The target was an Immunity protein 52 domain-containing protein from Burkholderiales, possibly a single domain of it, and the binder was a 116-residue nanobody.

Target sequence: MVAAFHPAVIEASPDGYFEKQVFDDKPGVGWMLYLPKIITQQQVPEAHALIPVPEAGKRQTGTIIVSVTDAPFSVDNPEHVAIANRIEIRLVDQDLLPAYVDI

Starting nanobody: QVQLVESGGGLVQPRGSLRLSCAASGFTQHIYLLSWYRQAPGKEREMVSTIPKRRGRPNYSDSVKGRFTISRDNAKNTVYLHMNSLKPEDTAVYYCNAPSPDGDPWGQGTQVTVSS

The two are predicted to dock like this:
């Protein structure tokens, strides 16, 4: 498991997901991606979970997008990769996924 | 709008080979990922293979790894599925798919039948 930190964006994905993400100039979802934005299920219907940050009951400032919840994310599981890929496309469609150079 | 047209399906004997094509037309500049899916009679549609348009490696379902190869010709806006060592279990309608910001287009499908 490799975590990559940028001041406003956090990726948590296994080694090798970078080779399979859709946009090579932007963070990938992989297993989990934190964005400093409010993200709704309607915006990313393929995501298995969305975790508000801070937790519910406080003013939300960010969202953890979780691609799959039924097992640890595996780059060797083609269904996991497909889910993560579709979430990445949804985020770009809505201008929610910043390029690395803009973080 | 993006239109996807599959071709190359047909009847083939076990252990045979077939090449499927998916030609994309329309606003293809918004295609970031091209995929092959298949659906056998009475079964759910399943992912076969995907390929990012720019950089990145193809992804394959476990049932086709080592037998099928996806490739792309970006100049022709065409994706290919090279199918080798075909088995009766590969009998299905094969669909091309290209999710994009403007929609989630699917082709009409092309039938592949592997029979003894």

The site comprised a target stretch from F18 to D24, a helical face from P78 to D93, and the loop residues E46 and D76. Residues were numbered sequentially along each chain, not by an antibody scheme. All structures and binding effects came from computed models of the interface, not from measurement.

Initially, nanobody Y32 and L33 (CDR1) packed against target F23 and I89, respectively, framework M47 against P78, and R57 (CDR2) against E19. In CDR3, P99 rested on target R86 and I89, P101 lay against D93, and D104 formed a salt bridge with R86. Below, mutated residues are the nanobody's and their contact partners are the target's.

## Variant 1

Y32->F with D104->R was predicted to weaken binding greatly. No reliable pose emerged, so the starting design remained the working design. The first mutation removed only a hydroxyl from the ring touching F23, whereas the second replaced R86's acidic partner with a like charge. Repulsion was a plausible cause, though untested alone.

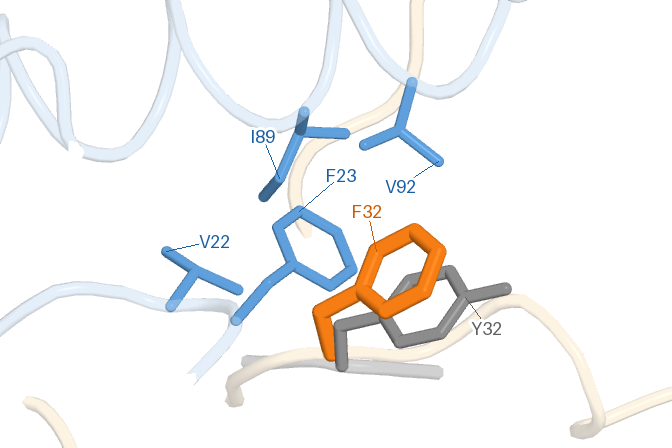
Y32->F, laid onto the earlier pose near target F23 and I89, with the old side chain gray, the new one orange and target residues blue. Only one of the repeated predictions is pictured each time, with dashes for its possible hydrogen bonds; the text goes by what most predictions agree on, which may be fewer bonds.

## Variant 2

Computed binding went down with Y32->H and D104->Y, and both were dropped. The placement was again uncertain. Tyrosine could not reproduce the salt bridge to R86, consistent with that charge pair helping to anchor the starting design.

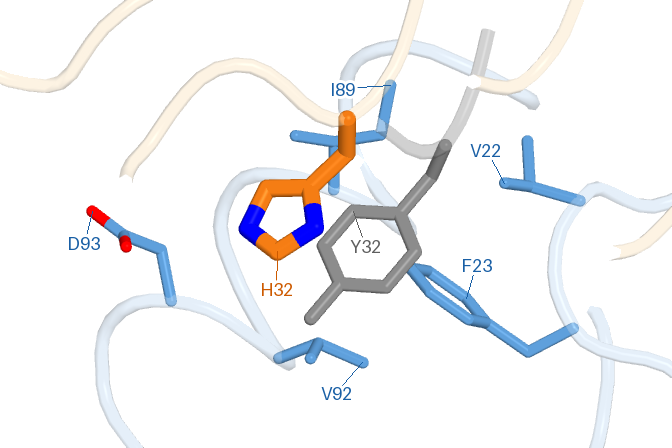
Y32->H near target V22, F23, I89 and D93.

## Variant 3

Y32->M with R55->H left predicted binding essentially unchanged and was not retained. Methionine preserved the packing on F23. In CDR2, R55 had only grazed D24, whereas histidine lay against Q21 and D24 and hydrogen-bonded to the Q21 and V22 backbone. The added contacts brought no evident net benefit.

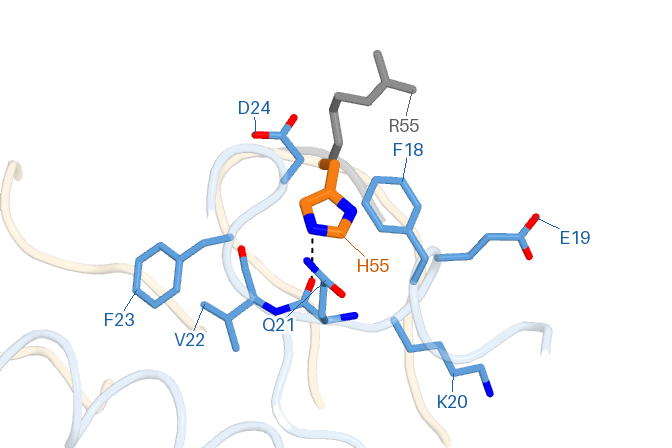
R55->H beside the target stretch F18 to D24.

## Variant 4

The variant carrying R54->L and P99->L was inferior by the score and was discarded. R54, in CDR2, had lacked a steady partner, while P99 had rested on R86 and I89. Without a trustworthy new pose, the contacts could not explain the decline.

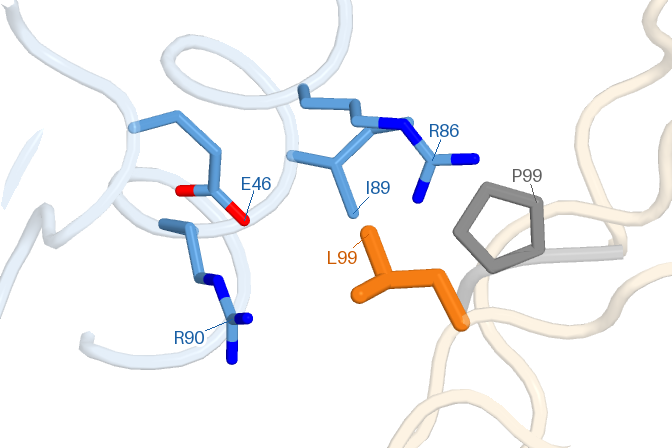
P99->L near target E46, R86, I89 and R90.

## Variant 5

R57->K with P99->W was predicted to bind much more tightly, and this became the working design. Lysine turned simple packing on E19 into a salt bridge. Tryptophan kept proline's contacts with R86 and I89 and also reached E46; its broad ring probably suited the isoleucine and the arginine's long side chain. The pose shifted, adding hydrogen bonds from nanobody Y37 to R86 and from the M47 backbone to E79. The two mutations' contributions were not separated.

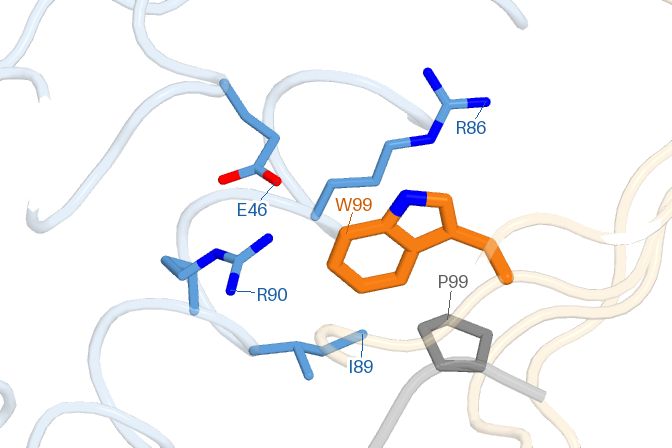
P99->W among target E46, R86, I89 and R90.

## Variant 6

Introducing Y32->K and L33->K sent computed binding sharply down, so neither was kept. In the working design both residues packed on I89, with L33 also touching N85. The variant had no dependable pose, but two positive charges would plausibly be unwelcome beside hydrophobic I89 and basic R86.

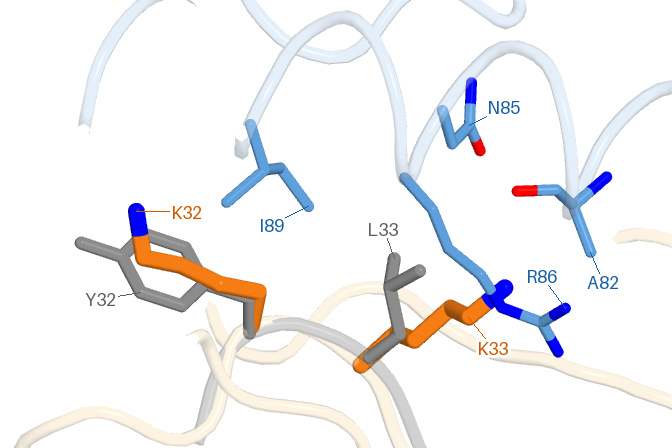
L33->K and Y32->K, laid onto the earlier pose near target N85, R86 and I89.

## Variant 7

Y32->L with L33->K was predicted to impair binding severely and was set aside. The pose remained unresolved even with a hydrophobic residue at position 32. This cast suspicion on the shared K33, near R86, although both variants had also lost the tyrosine.

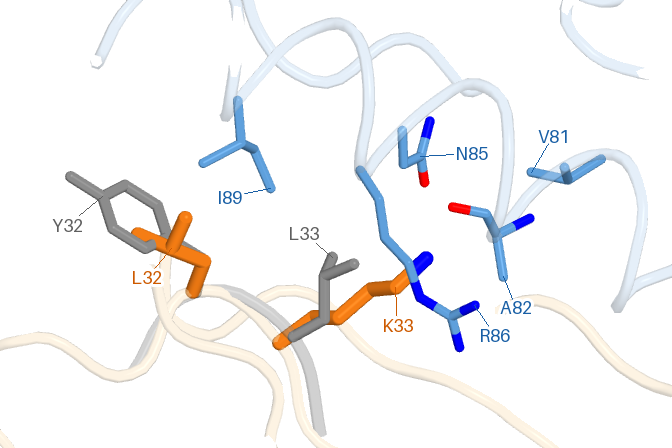
L33->K and Y32->L, laid onto the earlier pose near target A82, N85, R86 and I89.

## Variant 8

With K57->H and P101->G, the nanobody was predicted to bind more weakly, and the working design stood. Histidine traded the E19 salt bridge for a hydrogen bond to D24. P101 had packed on I89 and D93 and made a backbone hydrogen bond to R90; glycine, lacking a side chain, only brushed R90. The pose moved, and new contacts with D93 and D25 apparently failed to offset these losses and the broken Y37 and M47 hydrogen bonds.

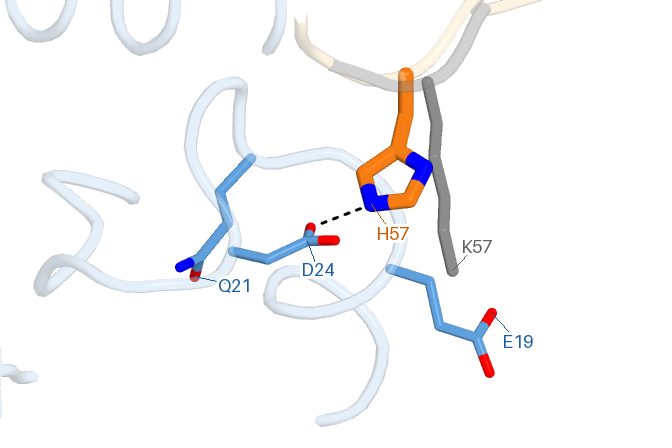
K57->H near target E19, Q21 and D24, with the old binder laid onto the new pose.

## Variant 9

R55->K with D102->R was predicted to strengthen binding, and both were carried forward. Lysine maintained the D24 salt bridge that R55 had by then acquired. In CDR3, D102 had no steady partner, but arginine paired with D93. Placing a positive charge by this acid was the likelier source of the gain, though it was not isolated.

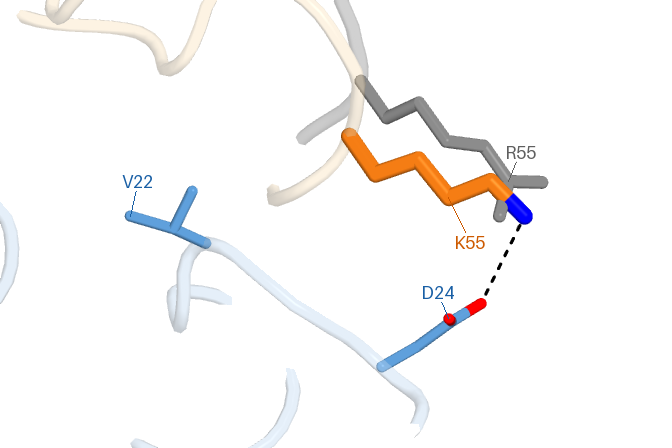
R55->K beside target V22 and D24.

## Variant 10

Combining Y32->H with P52->L gave a variant superior by the score, which became the working design. Histidine packed on I89, which tyrosine had been only skimming. In CDR2, leucine kept proline's V22 contact and extended to N85. Nanobody R54 and K55 gained hydrogen bonds to the backbone of V22 and Q21, respectively, suggesting a better-seated loop. H32 had also appeared in variant 2, so its value could not be judged apart from its context.

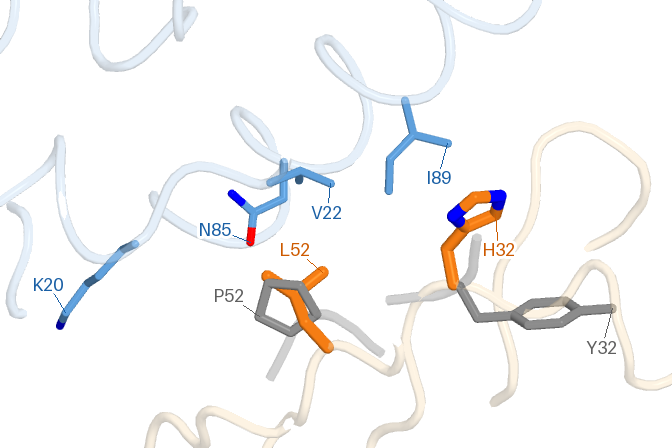
P52->L and Y32->H near target K20, V22, N85 and I89.

## Variant 11

Computed binding went up with L33->E and P101->L, and both were adopted. L33 had been only loosely touching the helix, whereas glutamate formed a salt bridge with R86. This fitted the inference that lysine there had been repelled. L101 preserved proline's contacts and added packing on R90. Elsewhere, nanobody K65 paired with D76, S61 met P78, and W99 hydrogen-bonded to E46.

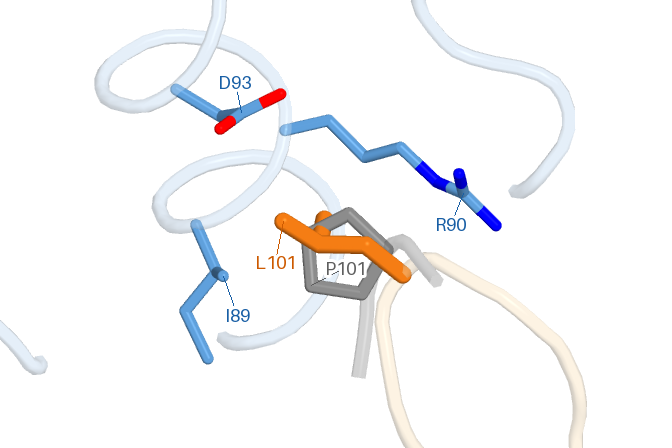
P101->L against target I89, R90 and D93.

## Variant 12

R54->I with K57->Y made no appreciable difference to the score and was not taken up. Isoleucine lost arginine's hydrogen bond to the V22 backbone and most of its F23 packing. Tyrosine, like K57 at this stage, scarcely reached E19. Neither original side chain therefore appeared essential here.

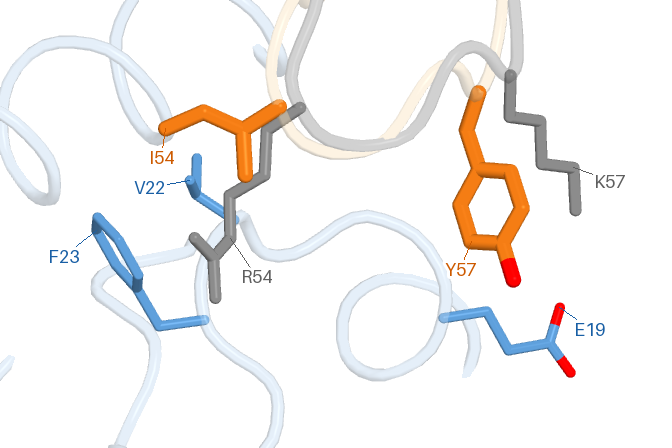
R54->I and K57->Y near target E19, V22 and F23.

## Variant 13

The pair E33->G and L101->I was far inferior by the score and was rejected. Glycine abolished the R86 salt bridge. Isoleucine, which branches closer to the backbone than leucine, retained only D93 and lost I89 and R90. Both mutations thus loosened contact with the same helix, and new H32 packing on V22 and F23 evidently did not compensate.

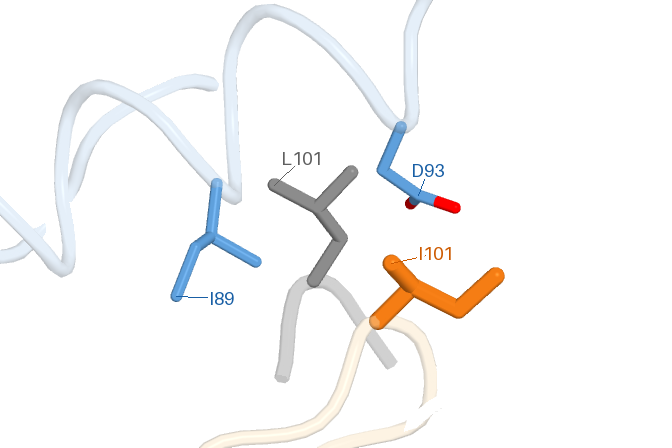
L101->I near target I89 and D93, with the old binder laid onto the new pose.

## Variant 14

K55->T with W99->F was predicted to weaken binding markedly, leaving the working design in place. K55 had bridged to D24 and hydrogen-bonded to the E19 and Q21 backbone; the short threonine merely grazed V22, although nanobody K57 took over those bonds. Phenylalanine still packed on R86 and I89 but lacked tryptophan's ring NH for bonding to E46. Nanobody L101 also lost its I89 packing and R90 hydrogen bond.

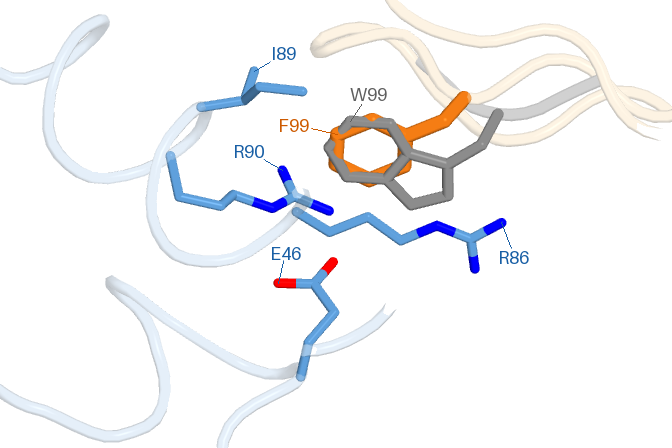
W99->F among target E46, R86, I89 and R90.

## Variant 15

K55->R and N97->D together were predicted to impair binding and were not kept. Arginine retained the Q21 backbone bond but lost those to E19 and D24, suggesting that geometry mattered as well as charge. In CDR3, aspartate stayed as marginal to R86 as asparagine had been. The W99 and L101 hydrogen bonds also disappeared.

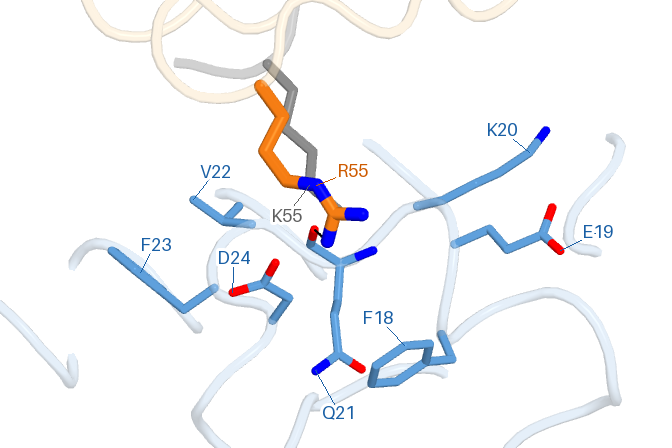
K55->R beside the target stretch F18 to D24.

## Variant 16

Computed binding went down for K55->M with K57->R, and neither was adopted. Uncharged methionine packed on V22 but made none of lysine's polar contacts. R57 turned a faint contact with E19 into a hydrogen bond to its backbone, apparently too little to compensate.

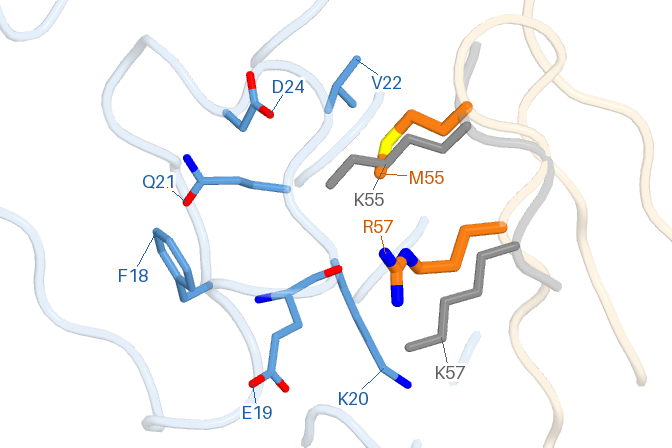
K55->M and K57->R near target E19, Q21, V22 and D24.

## Final design

Variant 11 was the best overall, with a confidently modelled interface and far stronger predicted binding than the start. It carried Y32->H, L33->E, P52->L, R55->K, R57->K, P99->W, P101->L and D102->R.

Final sequence: QVQLVESGGGLVQPRGSLRLSCAASGFTQHIHELSWYRQAPGKEREMVSTILKRKGKPNYSDSVKGRFTISRDNAKNTVYLHMNSLKPEDTAVYYCNAWSLRGDPWGQGTQVTVSS

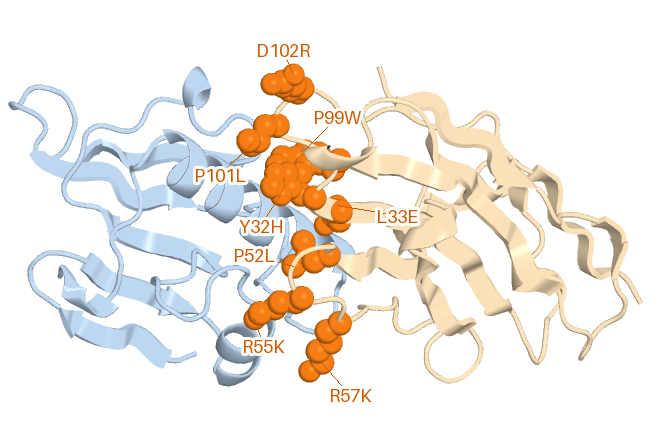
The final complex, with the target pale blue, the nanobody pale orange and side chains differing from the start as orange spheres.

Along the target helix, the predictions favored an acid at nanobody position 33 facing R86, tryptophan at 99 covering R86 and I89 while bonding to E46, and leucine at 101 spanning I89, R90 and D93, with H32 also on I89. At the other patch they favored lysine at 55, engaging target D24 and the E19 and Q21 backbone, while positions 54 and 57 appeared more tolerant. Nanobody M47, N59, S61 and K65 completed the interface around target D76 to A82.

The predictions disfavored variants that put positive charge near R86, stripped the side chain from 33, placed glycine or isoleucine at 101, or replaced K55 or W99. Because every variant carried two mutations, these preferences remained inferences.